Fitting a minibinder to a yeast BolA-like protein

This site on a BolA-like protein from the yeast family Saccharomycetaceae poses a mixed chemical problem. Aromatic and branched hydrophobic side chains lie among charges of both signs, next to a tail with exposed backbone. A binder has to cover the greasy parts without leaving polar groups short of partners.

The target sequence is: MPSEQSIEQKIKSELPQVYNVIVTDISAGCGQSFDVVVVSNEFESKNKLQRSRLINKILKEDIAQIHAFSCKCYTEAEWSKIVI

The starting design, a helical minibinder of 93 residues, is: SPALDRLLARLKRMARRTVRKMRKLVRKVRRTSSRRLRRKYQRQIQRLFRRALRVLRRGMRYLRRVGSKQAMDYVDQADLMIAKLRVIAKQAS

Modelled complex:
């Protein structure tokens, strides 16, 4: 079953230049719903659809096993745009 | 639009205040050996995060109803604020 750690490791393995990967189980640890944030400059050449397709392809088997999946993909510049 | 600028500024101020409170609590979670106190601080962090999320989502609904290019840019900025708050909330896990 997918976990925060297994999803994070799979993304890092496929995208070794990634700046940050944050995986959150939003189903209270039940492994059924995940929110994923990926920050990588590899996204600079990709629009929203291309970014989503890349992550969905990496996580195809994980997404098929869970109830809900959300991913937000940013470049480092985009991620830094809001200082809070 | 000055009204949209004021709304975004209010959302940013609320988010920054929430970050400060959450980070203080994250430090307490990391420093305490008591399981009972750790869970108390973790609940407080989640309460702060959920409150901020409600405010941000309400603001985003309004911005989406306005629907201008400026308003939709501000939706994206609010969404980024949510992502950053979630990262901080996760640090207490």
């Amino acid at each position: 079953m997918p976990s925060e750690q297994s999803i994070e490791q799979k993304i890092k393995s496929e995208l070794p230049q990634v700046y940050n990967v944050i995986v959150t189980d939003i189903s209270a640890g039940c492994g059924q719903s995940f929110d994923v944030v990926v920050v990588s400059n590899e996204f600079e050449s990709k629009n929203k659809l291309q970014r989503s397709r890349l992550i969905n392809k990496i996580l195809k088997e994980d997404i098929a096993q869970i109830h809900a999946f959300s991913c937000k993909c940013y470049t480092e510049a985009e991620w830094s745009k809001i200082v809070i | 639009s000055p009204a949209l600028d004021r709304l975004l500024a209010r959302l940013k101020r609320m988010a920054r205040r929430t970050v400060r409170k959450m980070r203080k609590l994250v430090r307490k979670v990391r420093r305490t050996s008591s399981r009972r106190l750790r869970r108390k601080y973790q609940r407080q962090i989640q309460r702060l995060f959920r409150r901020a999320l409600r405010v941000l989502r309400r603001g985003m609904r309004y911005l989406r109803r306005v629907g201008s290019k400026q308003a939709m840019d501000y939706v994206d900025q609010a969404d980024l604020m949510i992502a950053k708050l979630r990262v901080i909330a996760k640090q207490a896990s």

All structures and binding effects here are inferred by computation, not observed in experiments. Each mutant is made from, and compared with, the best design so far, called the parent. Substitutions are always in the binder, and they carry forward only when a mutant becomes the parent.

The first mutant has glutamate in place of Lys90, a helix 3 residue that forms a salt bridge with target Glu4, rests against Ile22 and hydrogen-bonds to the Val23 backbone. The predicted verdict is much worse binding. Glu90 only grazes the target, probably because it is shorter, cannot donate that hydrogen bond and carries the same charge as Glu4.

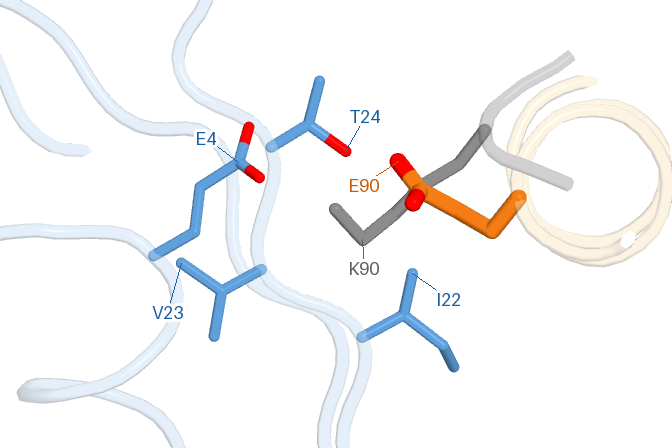
Glutamate in place of Lys90 near target Glu4, Ile22 and Val23, with the old side chain gray, the new one orange and target residues blue. Throughout, dashed lines are the polar contacts of just the one model drawn; the text counts only contacts that most of the models share.

Next come isoleucine in place of Gln77 and tryptophan in place of Ala83, helix 3 residues that touch target Ile82 and Trp79 respectively. This variant is expected to bind far worse. No reliable model of the complex emerges. Tryptophan may be too bulky for the alanine's space, though the two substitutions cannot be judged separately.

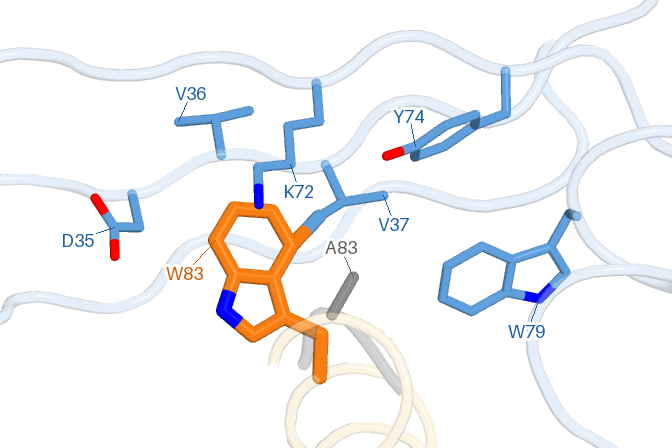
Tryptophan in place of Ala83, with target Val37, Tyr74 and Trp79.

Another mutant puts tryptophan in place of Leu85, which skims target Ile84, and leucine in place of Arg86, which lies against target Thr24 and pairs with Asp35. It ranks far below the parent in predicted binding. Neither new residue holds a contact, and helix 1 loses part of its grip on the target's tail. Bulk at 85, lost polarity at 86 or both could be responsible.

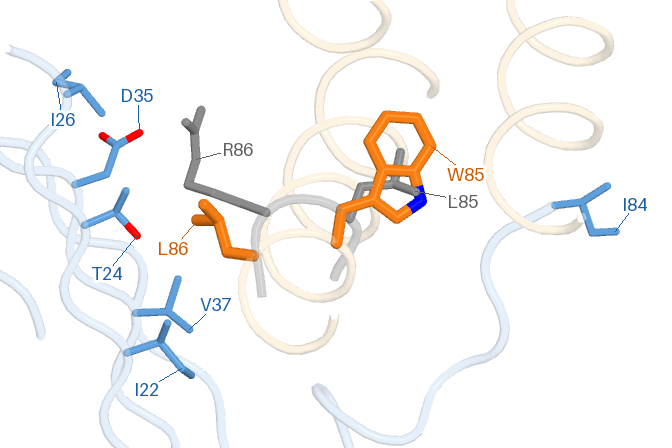
Leucine in place of Arg86 and tryptophan in place of Leu85, with target Thr24, Asp35 and Ile84.

Now take leucine in place of Ala15, on helix 1, and glutamate in place of Lys84, on helix 3. Both original residues touch target Ile84, and the lysine also lies along Trp79 and hydrogen-bonds to the backbones of Trp79 and Ile82. I'd call this pair a heavy loser for predicted binding. Its placement on the target is uncertain, plausibly because glutamate cannot donate hydrogen bonds to backbone carbonyls, although Leu15 may contribute.

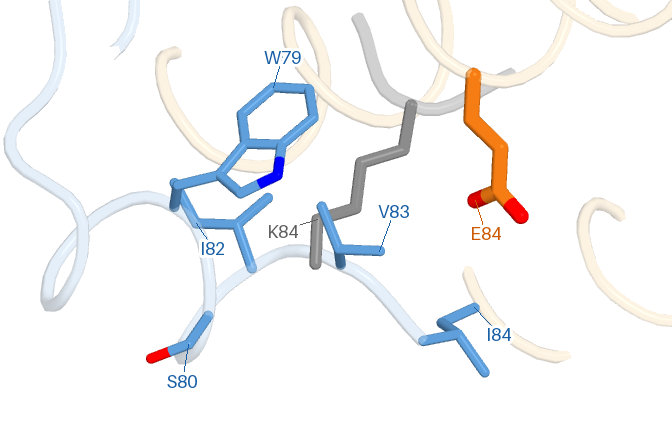
Glutamate in place of Lys84, with target Trp79, Ile82 and Ile84.

Leucine in place of Asp73 and arginine in place of Lys90 alter the helix 3 partners of target Lys81 and Glu4. For modelled binding, the combination is detrimental. Leu73 finds no lasting contact, while Arg90 keeps the bond to target Val23 but pairs with Glu8 and leaves Ile22. Positive charge alone may not reproduce the lysine's fit, though the lost aspartate could also matter.

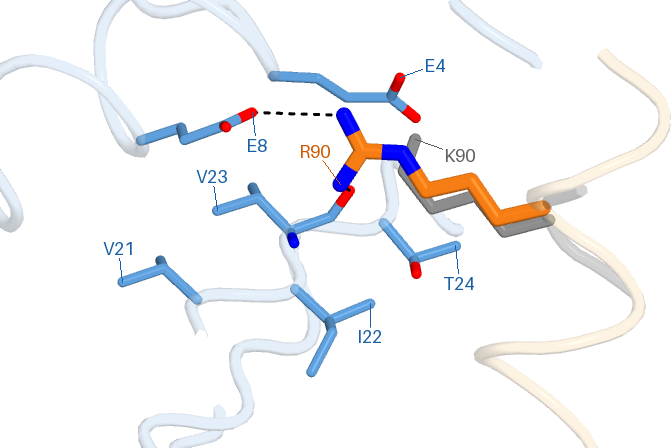
Arginine in place of Lys90, with target Glu4, Glu8, Ile22 and Val23.

The next mutant has alanine in place of Val19, which meets target Ile84 from helix 1, and glutamine in place of Arg86, the partner of target Asp35. Introducing them is predicted to raise binding, and this becomes the parent. Ala19 still touches Ile84, binder Arg23 and Leu85 now engage that residue too, and Gln86 hydrogen-bonds to target Thr24. The smaller alanine may let the tail settle closer, but either substitution could supply the gain.

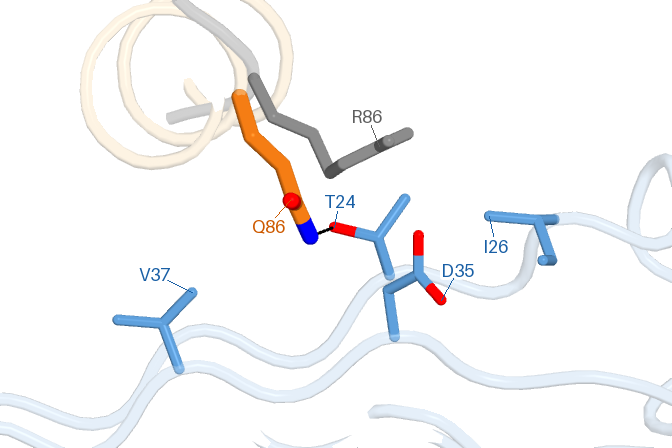
Glutamine in place of Arg86, with target Thr24 and Asp35.

Aspartate in place of Gln77 changes a side chain resting on target Ile82. The computed verdict is improved binding, making this the new parent. Asp77 keeps that contact and adds a salt bridge to target Lys81, while binder Lys12 also reaches Ile82. The new charge pair is the likely reason.

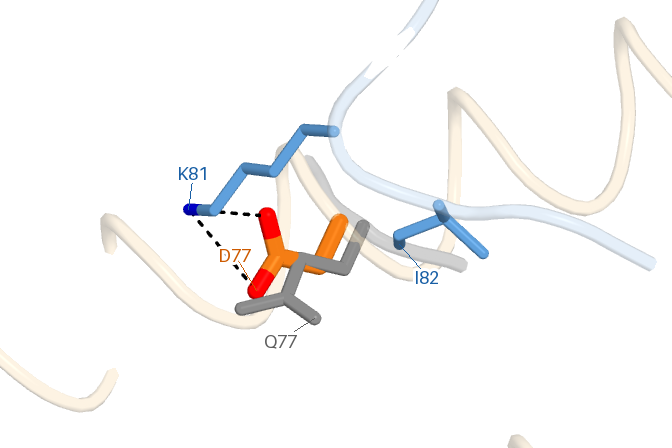
Aspartate in place of Gln77, with target Lys81 and Ile82.

Tryptophan in place of Lys84 puts a ring where an amine bonds to the backbones of target Trp79 and Ile82. This variant is predicted to bind far worse. Trp84 touches target Trp79, Ile82 and Val83, but the lysine's hydrogen bonds vanish and binder Arg16 lets go of the tail. Hydrophobic contact apparently cannot make up for them.

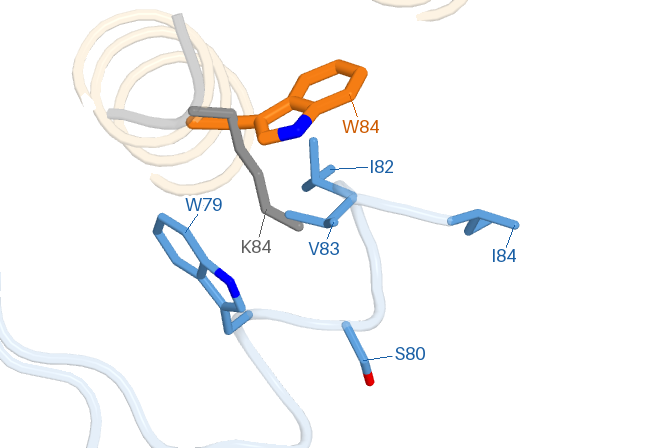
Tryptophan in place of Lys84, with target Trp79, Ile82 and Val83.

Also on helix 3, isoleucine goes in place of Asp76, which pairs with target Lys48, and valine in place of Leu85, which leans on target Ile84. The mutant ranks below the parent in modelled binding. Ile76 has no stable partner and Val85 scarcely reaches Ile84, so the cost may come from lost charge pairing, looser packing or both.

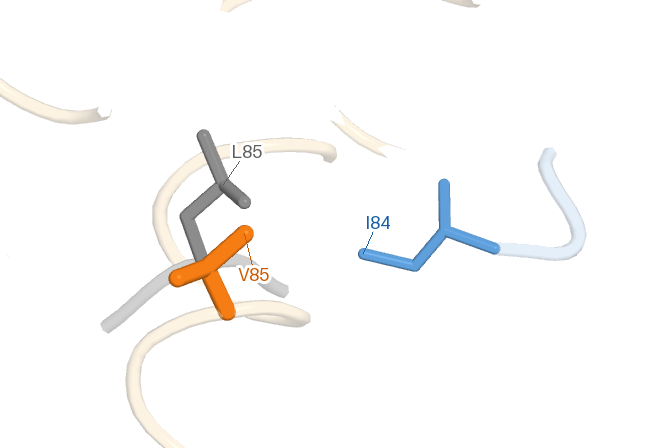
Valine in place of Leu85, with target Ile84.

Isoleucine in place of Ala19 enlarges a side chain facing target Ile84. I'd call it a loser for predicted binding. Ile19 keeps the contact, and binder Gln86 gains a bond to target Asp35, but binder Arg23 and Lys84 lose their hydrogen bonds to the tail. The extra bulk probably nudges the tail out of position.

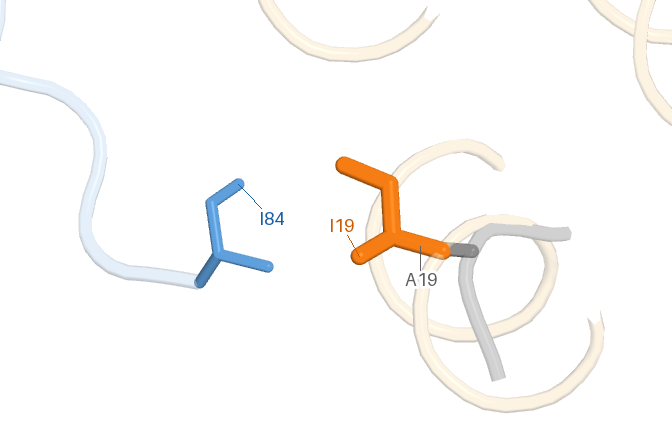
Isoleucine in place of Ala19, with target Ile84.

Glutamine in place of Ala15, now only brushing target Ile84, comes with alanine in place of Lys84, the backbone partner of target Trp79 and Ile82. For computed binding, this is severely detrimental. The complex cannot be modelled with confidence. Losing the lysine's amine is a likely cause, though Gln15 is not tested alone.

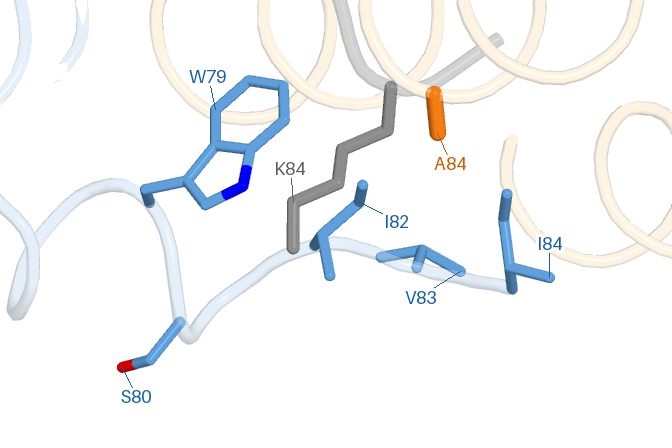
Alanine in place of Lys84, with target Trp79, Ile82 and Ile84.

Glutamate in place of Asp73 and glutamine in place of the terminal Ser93 change residues with no persistent target contact in this parent. Introducing them is expected to leave binding about the same, so the parent stays. Glu73 remains unengaged and Gln93 just grazes target Glu4, which probably explains the indifference.

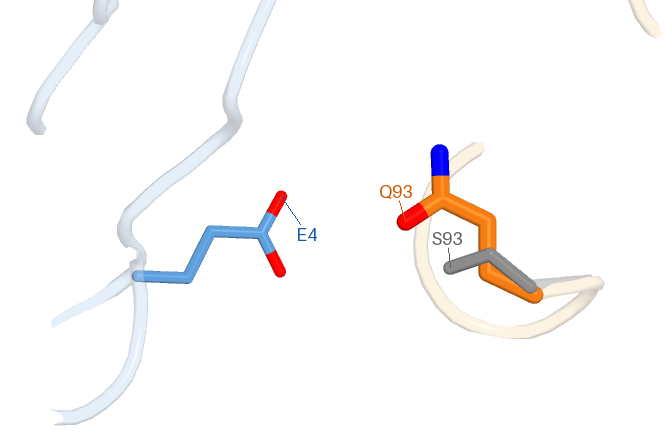
Glutamine in place of Ser93, with target Glu4.

Next are leucine in place of Ala83, which sits against target Tyr74 and Trp79, and glycine in place of Lys84, which holds the target's tail. The predicted verdict is much weaker binding. No dependable arrangement appears. Glycine removes the lysine's bonds and tends to loosen helices, while leucine may crowd the aromatic rings.

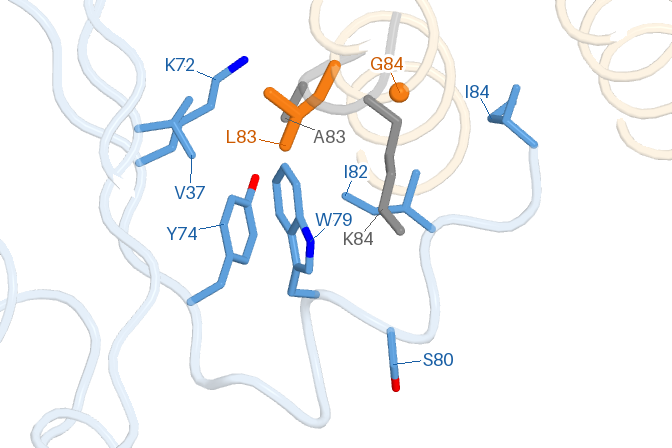
Leucine in place of Ala83 and glycine in place of Lys84, with target Tyr74, Trp79 and Ile82.

Lysine in place of Leu53, a helix 2 residue with no regular target contact, accompanies glutamate in place of the binder's Ile82, which skims target Lys72 from helix 3. This variant is predicted to bind better and becomes the parent. Glu82 forms a salt bridge with Lys72, despite lying near the negative target Asp35, which Lys53 just reaches. The bridge may drive the gain, with Lys53 perhaps easing the repulsion, but neither is tested alone.

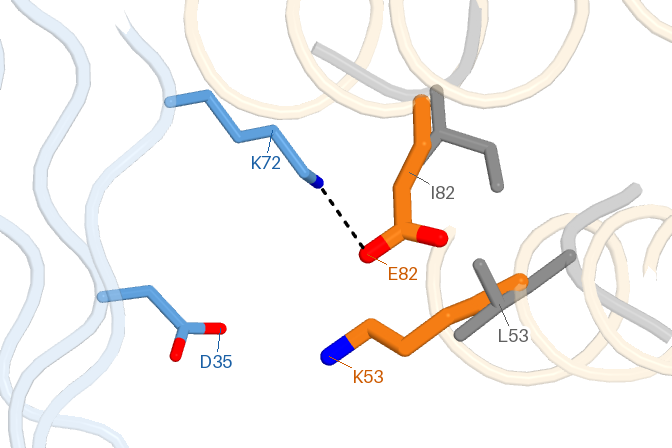
Glutamate in place of Ile82 and lysine in place of Leu53, with target Asp35 and Lys72.

Glutamine goes in place of Ala83, now nestled against target Val37, Tyr74 and Trp79, and arginine in place of Lys84, which bonds to the target backbone. The mutant ranks below the parent in expected binding. Arg84 preserves the lysine's contacts, but Gln83 trades Val37 for target Lys72, and binder Glu82 loses its salt bridge. That suggests crowding at 83, without clearing the arginine.

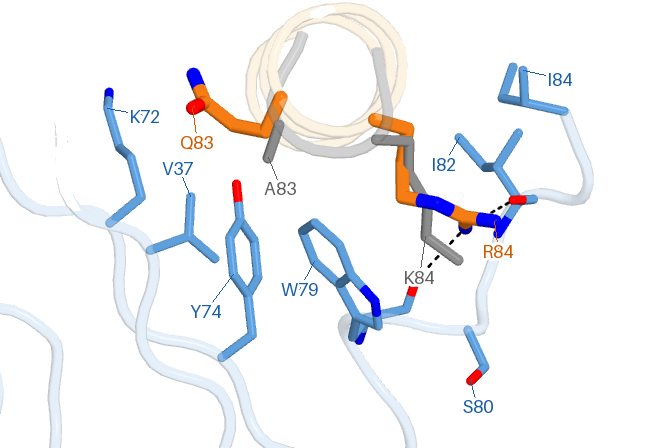
Arginine in place of Lys84 and glutamine in place of Ala83, with target Val37, Lys72, Tyr74 and Trp79.

Another mutant has glutamate in place of Arg16, which bonds to the target's Val83 backbone and touches Ile84, and glutamine in place of Leu80, which covers target Tyr74, Trp79 and Ile82. I'd call it neutral for predicted binding, and it is not kept. Glu16 loses the hydrogen bond, while Gln80 retains the leucine's contacts and bonds to the backbones of target Glu78 and Ile82. Gains and losses may cancel.

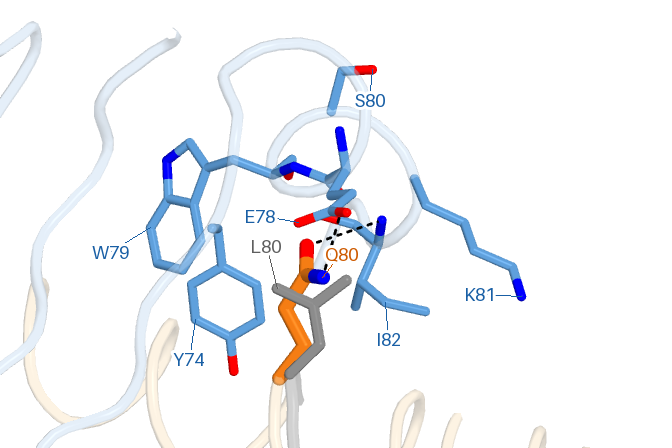
Glutamine in place of Leu80, with target Tyr74, Glu78, Trp79 and Ile82.

Lysine in place of Leu80, over that same hydrophobic patch, comes with glycine in place of Met81, which touches target Ile82. For modelled binding, the pair is detrimental. Lys80 still meets the aromatic rings and bonds to target backbone, but Gly81 offers almost no contact, binder Ala19 and Arg23 lose the tail, and Asp77 loses its salt bridge. A more flexible helix or a displaced tail could explain this.

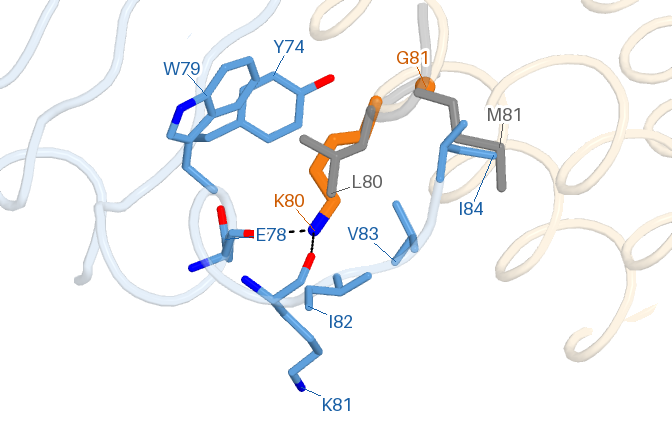
Lysine in place of Leu80 and glycine in place of Met81, with target Tyr74, Trp79, Lys81 and Ile82.

Leucine in place of Ala9, on helix 1, and methionine in place of Gln44, on helix 2, change residues that do not engage the target. Introducing them is predicted to leave binding about level, and the parent stays. The new side chains find no partner either, presumably lying too far from the interface.

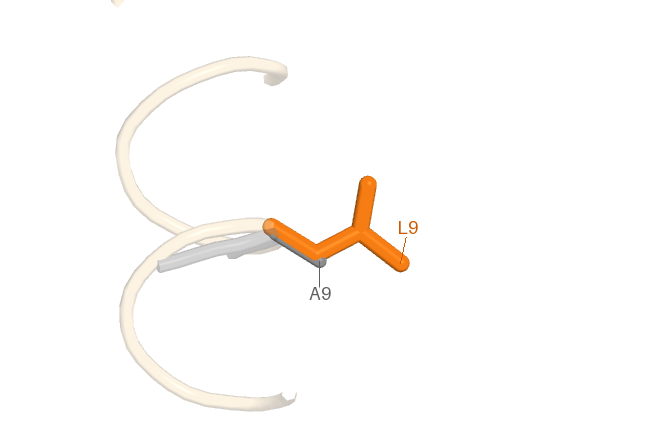
Leucine in place of Ala9, with no target residue close enough to draw.

The best design overall has alanine in place of Val19, lysine in place of Leu53, aspartate in place of Gln77, glutamate in place of Ile82 and glutamine in place of Arg86. Its interface is modelled with confidence, and its predicted binding is far better than the starting design's.

Its sequence is: SPALDRLLARLKRMARRTARKMRKLVRKVRRTSSRRLRRKYQRQIQRLFRRAKRVLRRGMRYLRRVGSKQAMDYVDDADLMEAKLQVIAKQAS

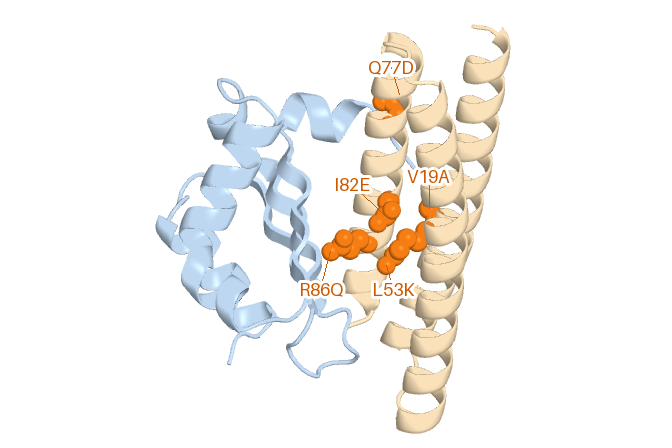
The whole final complex, with the target pale blue, the binder pale orange and side chains that differ from the start as orange spheres.

The predictions favor a binder whose helix 3 carries the interface while helix 1 helps hold the target's tail. Binder Lys84 appears central, laying its carbon chain on target Trp79 and offering its amine to the backbone. Alanine suits positions 19 and 83, where space seems tight. Leu80, Met81, Leu85 and Val87 supply hydrophobic cover, although glutamine at 80 is tolerated alongside Glu16.

Around that core, the models favor matched polar partners: binder Asp76 with target Lys48, Asp77 with Lys81, Asp79 and Glu82 with Lys72, Gln86 with Thr24, and Lys90 with Glu4. They argue against a negative charge at 90, bulk at 19 and probably at 83, and any residue at 84 that gives up the hydrogen bonds to the target's backbone.